# Mutational analysis of a nanobody against a Granulibacter bethesdensis cytosolic protein

The starting design is a nanobody that rests all three CDR loops on a mostly helical surface of its target, a cytosolic protein from Granulibacter bethesdensis. All structures and binding effects are computed rather than measured.

Target sequence: MMAGGHRSLATDLALIIRLESSTGEERVTIGRLQLLRLLALAGLDRTEAFSALTSARTRTVHISKERLHPVLLMARRRIETCQNEQAEKDQTE

Starting nanobody: QLQLVESGGGLVQAGGSMRLSCAASRNINGYMMGWHRQAPGKQRELVAKILDIFTSYADSVKGRFTISRDNTKNTVYLQMNSLKVEDTAVYYCAASPDGIRWDYWGQGTQVTVSS

Predicted starting complex, target first:
Amino acid sequence: MMAGGHRSLATDLALIIRLESSTGEERVTIGRLQLLRLLALAGLDRTEAFSALTSARTRTVHISKERLHPVLLMARRRIETCQNEQAEKDQTE
Amino acid sequence: QLQLVESGGGLVQAGGSMRLSCAASRNINGYMMGWHRQAPGKQRELVAKILDIFTSYADSVKGRFTISRDNTKNTVYLQMNSLKVEDTAVYYCAASPDGIRWDYWGQGTQVTVSS
Repeated sequence: MMAGGHRSLATDLALIIRLESSTGEERVTIGRLQLLRLLALAGLDRTEAFSALTSARTRTVHISKERLHPVLLMARRRIETCQNEQAEKDQTE
Repeated sequence: QLQLVESGGGLVQAGGSMRLSCAASRNINGYMMGWHRQAPGKQRELVAKILDIFTSYADSVKGRFTISRDNTKNTVYLQMNSLKVEDTAVYYCAASPDGIRWDYWGQGTQVTVSS
């Protein structure tokens, strides 16, 4: 179960959809914090591979769609699981 | 049904190294793969997990253990360096299709670190 804080799962899904709809190139540029959020949604907070992908002087990360796709897929699966659990709770009132 | 088989465990001296292998019965590309361990009298704990190139480690093993995978063999590895007596445990390979539940488990392989 992912904790939402200020961000809703709908906002998280919108980010995932936007990244999935990017076209024309094998690599994309995303914000460093966006990548951290995607990794956390996929269950991968404190990942060591992230440090190799970022620069101390930039707010952005250049990453291949091949590398990003598994993260987007896992994040979507985890969000779906959380939404199903919430729907089940709402039905038991 | 995904089946996982661990190998590579055994007896090793403290400070030594050992590599564990986990062979999967089918393609693992859509799974979060992980290594867990359970020492006698303790709860099972996650040691490392991997999704594609992205890895995460328990604090107790950072810098000493490396999880990796071989894309051509459906195999996940745990390289264990600078082993300590407290690393003694049964090590289990596990797989999670949704990153939340570990649905598939191997039978475990014993690692014993002697002083």

Numbering is sequential along each chain, not by antibody convention. In CDR2, L51 and F54 cover a hydrophobic patch that includes target L44, L53, V71 and M74, while binder D52 pairs with target R67. CDR1 and CDR3 make backbone hydrogen bonds to target R77, and CDR3 also reaches target R78 and T81. Each trial mutates the parent, the best nanobody so far.

Trial 1. The mutations are K to V at position 49 and I to Q at position 53. Binder K49 hydrogen-bonds to the target G43 backbone and touches target L44; binder I53 lies against target R67. The pair is predicted to be strongly deleterious. No reliable pose emerges, possibly because valine cannot supply lysine's hydrogen bond, though either mutation could be responsible.

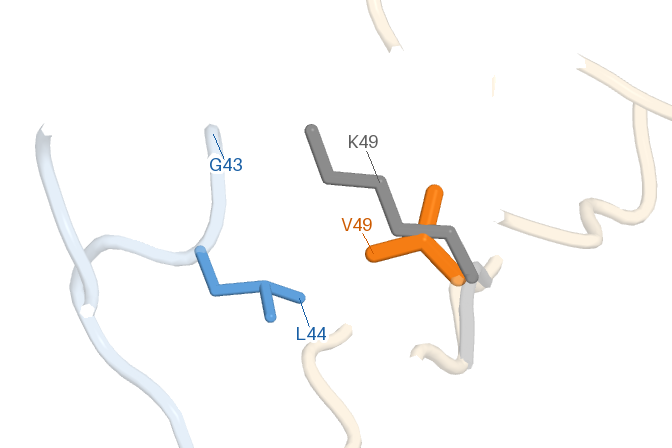
K to V at position 49, overlaid on the parent's pose near target G43 and L44, with the old side chain gray, the new orange and target residues blue. The close-ups each come from a single predicted structure, whose polar contacts are dashed; the discussion ignores those that don't recur across predictions.

Trial 2. This trial combines D to R at position 52, S to R at position 56 and Y to P at position 57. The aspartate contacts target R67 and P70, the serine grazes target L44 and E48, and the tyrosine rests on target E48. The predicted effect is neutral. Binder R52 keeps only target P70 and the other two make little contact, suggesting that the salt bridge and tyrosine packing are dispensable.

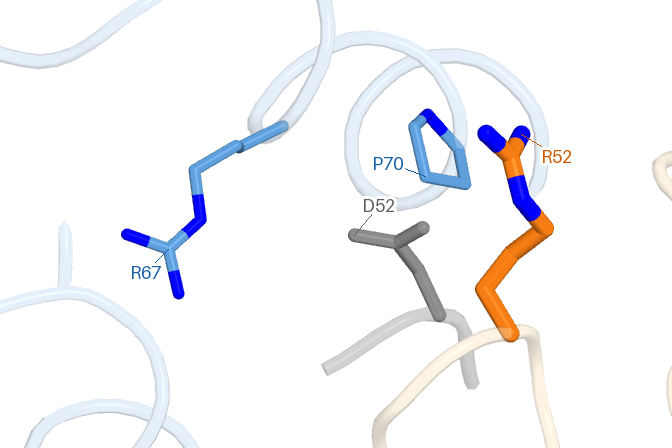
D to R at position 52, beside target R67 and P70.

Trial 3. M to W at position 32 accompanies I to Q at position 53, replacing residues that touch target L44 and R67, respectively. The combination is predicted to be severely damaging. The nanobody cannot be placed with confidence. Tryptophan may crowd the target loop, but the glutamine shared with trial 1 is equally suspect.

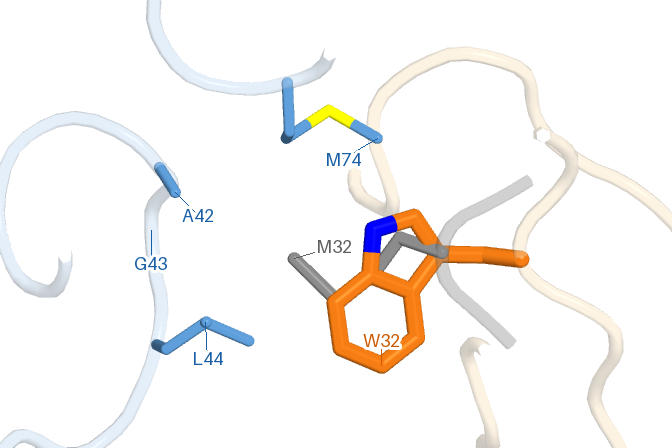
M to W at position 32, with target A42, G43, L44 and M74.

Trial 4. The mutations are G to E at position 30 and S to N at position 56. The glycine backbone bonds to target R77, while the serine only skims target L44 and E48. Together they are predicted to be beneficial, and both enter the parent. Binder E30 hydrogen-bonds to target H69 and lies against target L73. Binder N56 settles on target L44 and D45, bonding to the latter's backbone. Both larger side chains probably help by reaching underused surface.

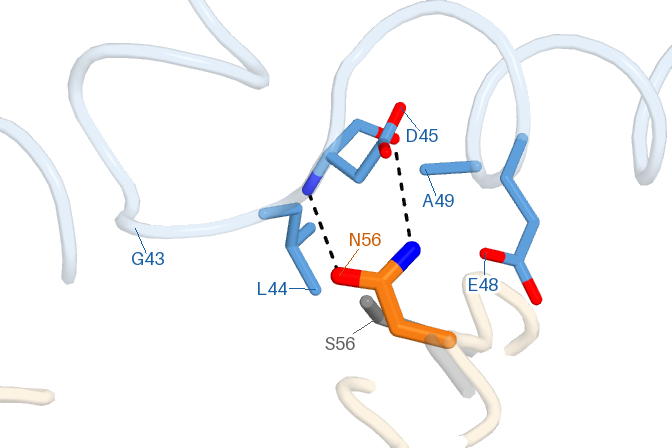
S to N at position 56, near target L44, D45 and E48.

Trial 5. E to D at position 30 joins N to S at position 56 and I to R at position 100. The glutamate contacts target H69 and L73, the asparagine target L44 and D45, and the isoleucine target R78 and T81. The set is predicted to be deleterious. The bonds to target H69 and D45 disappear, and binder R100 pairs with target E85 but sits near the like-charged target R78. Weaker contact with the target loop is one plausible cost.

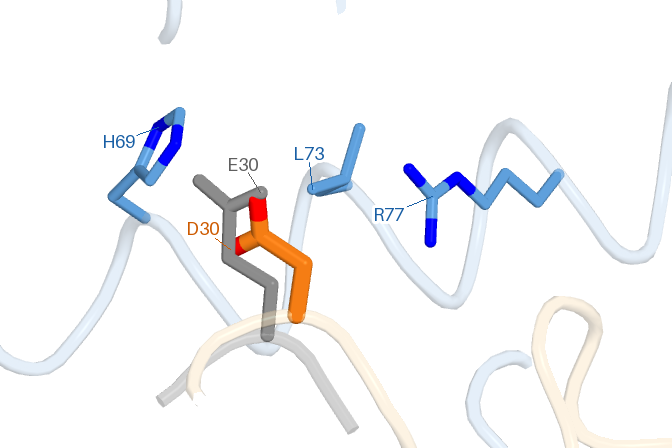
E to D at position 30, with target H69, L73 and R77.

Trial 6. E to D at position 30 now comes with L to F at position 51. The glutamate meets target H69 and L73; the leucine nestles among target L44, P70, V71 and M74. These mutations are predicted to be tolerated, and the parent stands. Binder F51 retains only target P70 and M74, while binder D30 gains a salt bridge to target R77, perhaps offsetting lost CDR2 contacts.

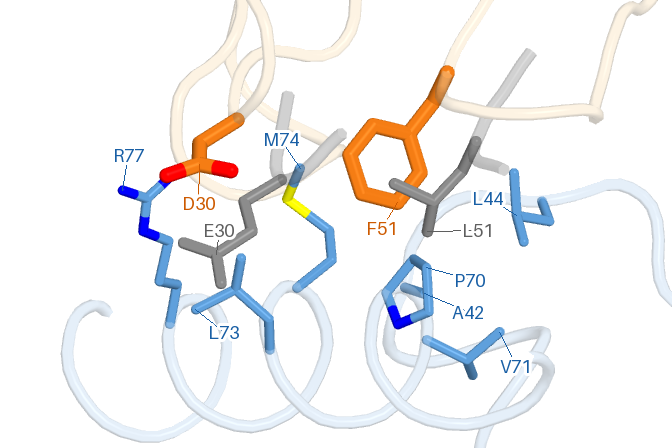
L to F at position 51 and E to D at position 30, near target P70, M74 and R77.

Trial 7. The variant carries N to T at position 29, which brushes target P70, and E to D at position 30, which contacts target H69 and L73. The prediction is neutral. Binder T29 stays peripheral, and binder D30 contacts target L73 and R77, so the bond to target H69 appears unnecessary.

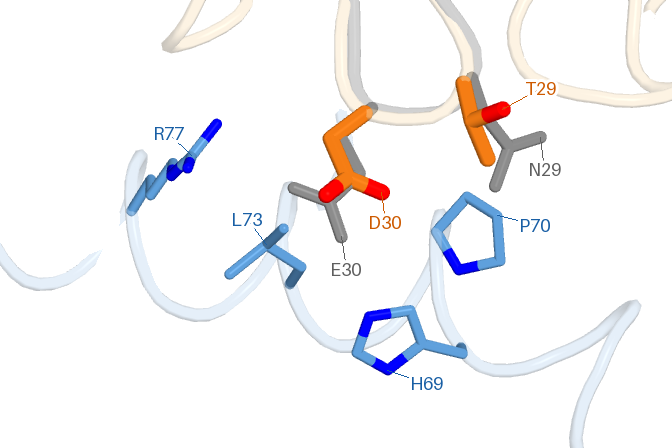
E to D at position 30 and N to T at position 29, with target H69, P70, L73 and R77.

Trial 8. E to V at position 30 is paired with G to I at position 99. The glutamate touches target H69 and L73, and the glycine backbone bonds to target R78. A damaging effect is predicted. Binder V30 keeps target L73, while binder I99 wedges among target A42, G43, M74 and R78. Binder I100 loses target R78, suggesting that the added bulk displaces its neighbour.

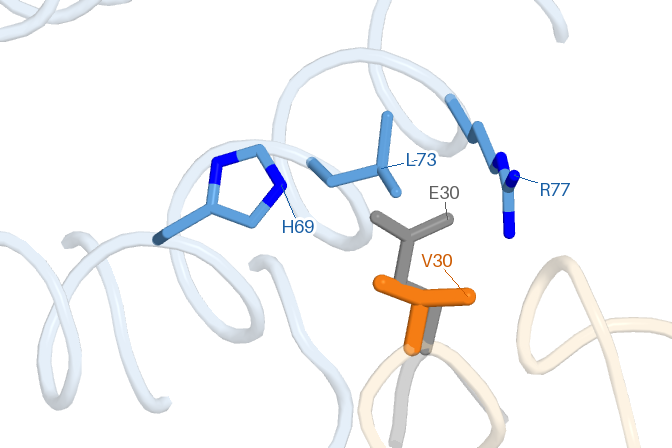
E to V at position 30, beside target H69, L73 and R77.

Trial 9. The mutations are L to T at position 51, N to Y at position 56 and D to W at position 98. The original residues contact the hydrophobic patch, target L44 and D45, and target R77, respectively. This combination is predicted to be highly deleterious. Without a dependable pose the cause is uncertain, though a small polar threonine would probably cover the patch poorly.

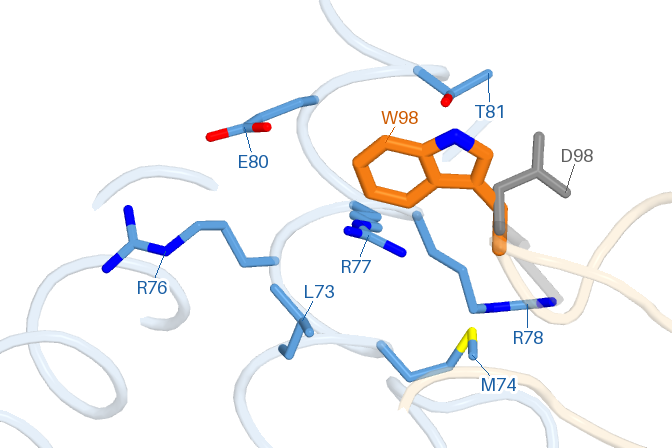
D to W at position 98, overlaid on the parent's pose near target R77, R78 and T81.

Trial 10. N to S at position 56 comes with R to T at position 101. The asparagine holds target L44 and D45, whereas the arginine scarcely reaches target E85. The pair is predicted to be deleterious. Binder S56 only grazes the loop and T101 has no stable contact. Since the arginine contributed little contact, losing the asparagine is the likelier cause, consistent with trial 5.

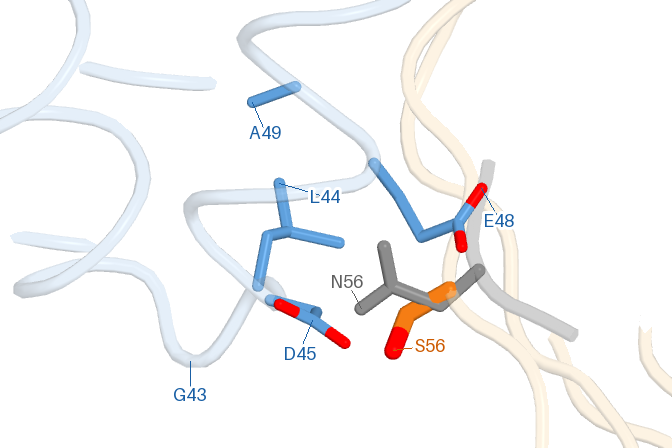
N to S at position 56, near target L44, D45 and E48.

Trial 11. This trial introduces F to D at position 54 and Y to K at position 57. The phenylalanine sits among target L39, A49, L53, R67 and V71, and the tyrosine backbone bonds to target E48. The predicted effect is severely damaging. No convincing pose is found, plausibly because a charged aspartate replaces an aromatic ring in a largely nonpolar pocket.

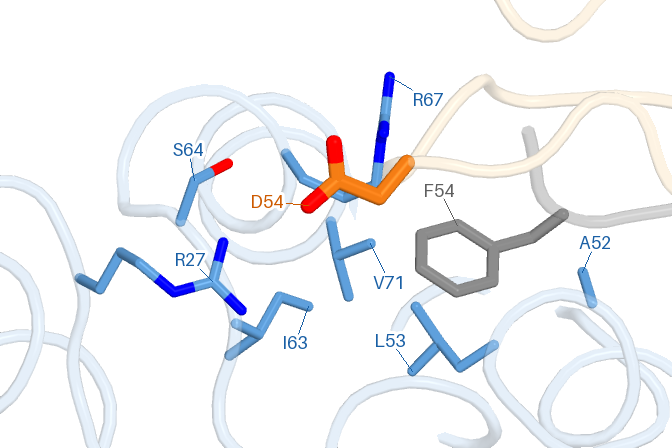
F to D at position 54, overlaid on the parent's pose near target L53, R67 and V71.

Trial 12. N to M at position 29, I to D at position 53 and N to K at position 56 are made together. Binder N29 brushes target P70, I53 touches target L53 and R67, and N56 holds target L44 and D45. They are predicted to be strongly deleterious. Binder D53 forms a salt bridge with target R67, but binder K56 lacks the backbone bond and F54 loses target L53. A less snug CDR2 may outweigh the new charge pair.

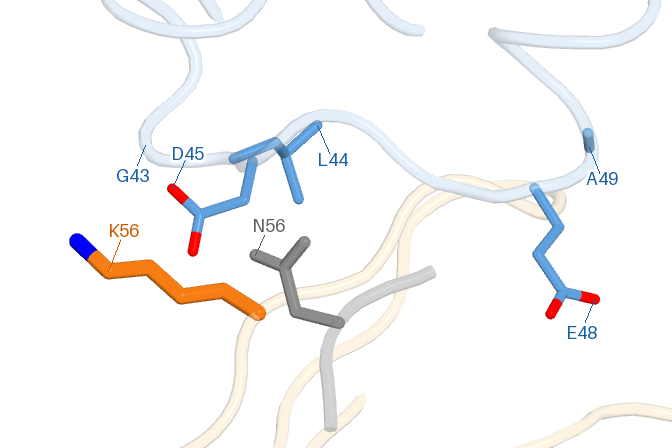
N to K at position 56, with target L44, D45 and E48.

Trial 13. The mutations are D to W at position 52, which contacts target R67 and P70, and Y to F at position 57, whose backbone bonds to target E48. A highly damaging effect is predicted. Binder W52 leans on target R67, F57 disengages, and binder L51 and F54 both lose contacts. Because trial 2 tolerates losing the salt bridge, disturbed hydrophobic packing is the likelier explanation.

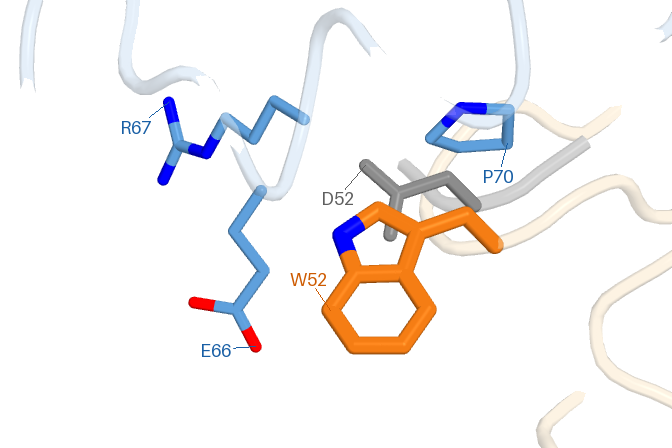
D to W at position 52, beside target E66, R67 and P70.

Trial 14. N to Y at position 56 accompanies I to D at position 100. The asparagine contacts target L44 and D45, and the isoleucine target R78 and T81. The pair is predicted to be deleterious. Neither replacement keeps a steady contact. Tyrosine may fit poorly against the loop, and aspartate finds no salt bridge despite the nearby target arginine.

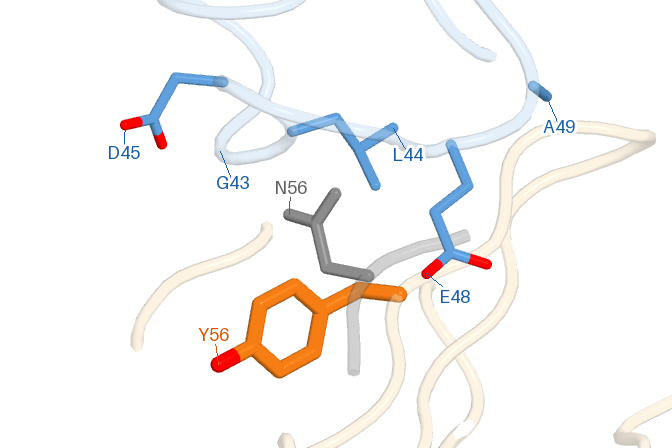
N to Y at position 56, near target L44, D45 and E48.

Trial 15. The variant combines E to D at position 30, P to E at position 97 and I to R at position 100. The glutamate meets target H69 and L73, the proline backbone bonds to target R77, and the isoleucine touches target R78 and T81. The set is predicted to be neutral. Binder E97 preserves the backbone bond, and R100 lies against target R78 despite their like charges. Trial 5 shares two of these mutations, which further implicates its serine.

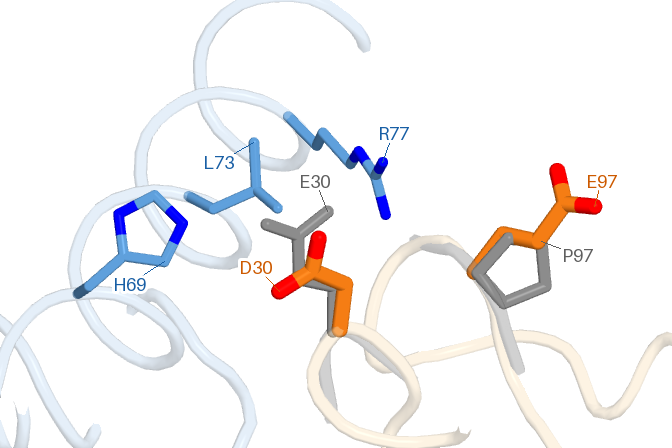
E to D at position 30 and P to E at position 97, with target H69, L73 and R77.

Trial 16. P to V at position 97 joins I to Y at position 100. The proline bonds to target R77, and the isoleucine rests on target R78 and T81. The pair is predicted to be advantageous and is carried forward. Binder V97 keeps the bond and adds packing against target R77. Binder Y100 spans target L41, G43 and R78 and hydrogen-bonds to the target A40 backbone. A ring with a polar tip seems suited to this helix end, though valine may share the credit.

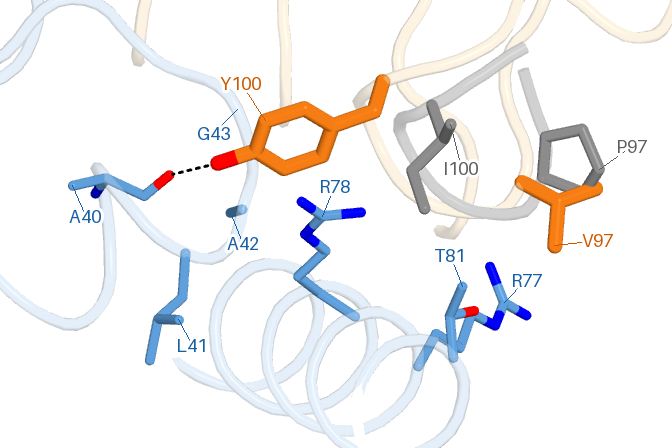
I to Y at position 100 and P to V at position 97, near target A40, L41, R77 and R78.

Trial 17. The mutations are E to M at position 30, Y to M at position 31 and I to E at position 53. The glutamate contacts target H69, L73 and R77, the tyrosine grazes target M74, and the isoleucine touches target L53 and R67. The predicted effect is beneficial, and all three join the parent. Binder M30 stretches across target H69, P70 and L73, binder M31 remains marginal, and binder E53 forms a salt bridge with target R67. Broader nonpolar contact and charge pairing may both contribute.

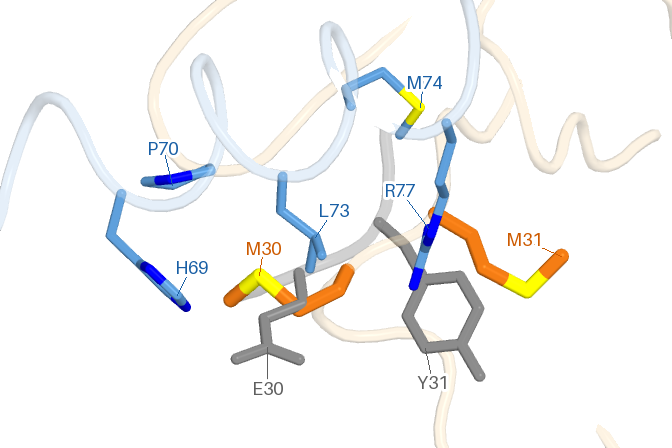
E to M at position 30 and Y to M at position 31, with target H69, P70, L73 and M74.

Trial 18. M to F at position 31 comes with G to V at position 99. The methionine skims target M74 and R77, and the glycine target A42, G43 and M74. The pair is predicted to be strongly damaging. Binder F31 makes little contact, V99 presses against target A42, M74 and R78, and binder D98 loses target R77. As in trial 8, a branched side chain replacing glycine may distort CDR3.

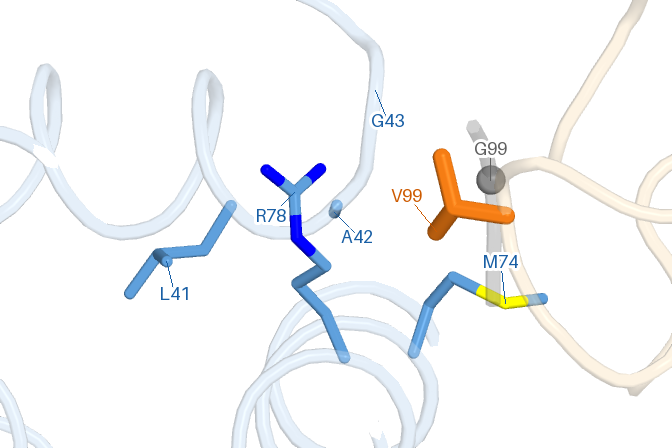
G to V at position 99, near target A42, M74 and R78.

The best design comes from trial 17 and is predicted to bind far better than the start, with a confidently modelled interface. Its new residues are M30, M31, E53, N56, V97 and Y100.

Final nanobody: QLQLVESGGGLVQAGGSMRLSCAASRNINMMMMGWHRQAPGKQRELVAKILDEFTNYADSVKGRFTISRDNTKNTVYLQMNSLKVEDTAVYYCAASVDGYRWDYWGQGTQVTVSS

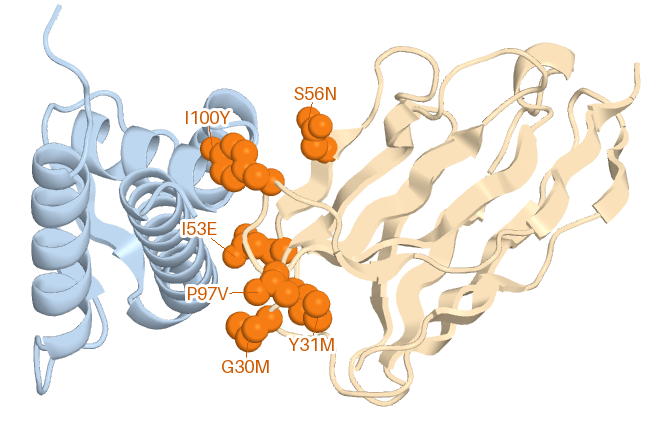
The final complex, with the target pale blue, the binder pale orange and side chains that differ from the start as orange spheres.

The predictions favor a hydrophobic core of binder L51 and F54 over target L44, L53, V71 and M74. Around it they favor polar partners: binder K49 for the target G43 backbone, binder E53 for target R67, and asparagine at position 56, which in the final model joins binder K62 in contacting target E48. Methionine at position 30 suits the surface around target L73. In CDR3, V97 and D98 engage the target's arginine-rich helix, while tyrosine at position 100 supplies both packing and a hydrogen bond.

The predictions disfavor variants with branched residues at position 99, tryptophan at 32 or 52, polar residues at 51 or 54, or glutamine at 53, as well as those that give up K49 or N56. Because every trial changes several residues, these single-position preferences remain inferences.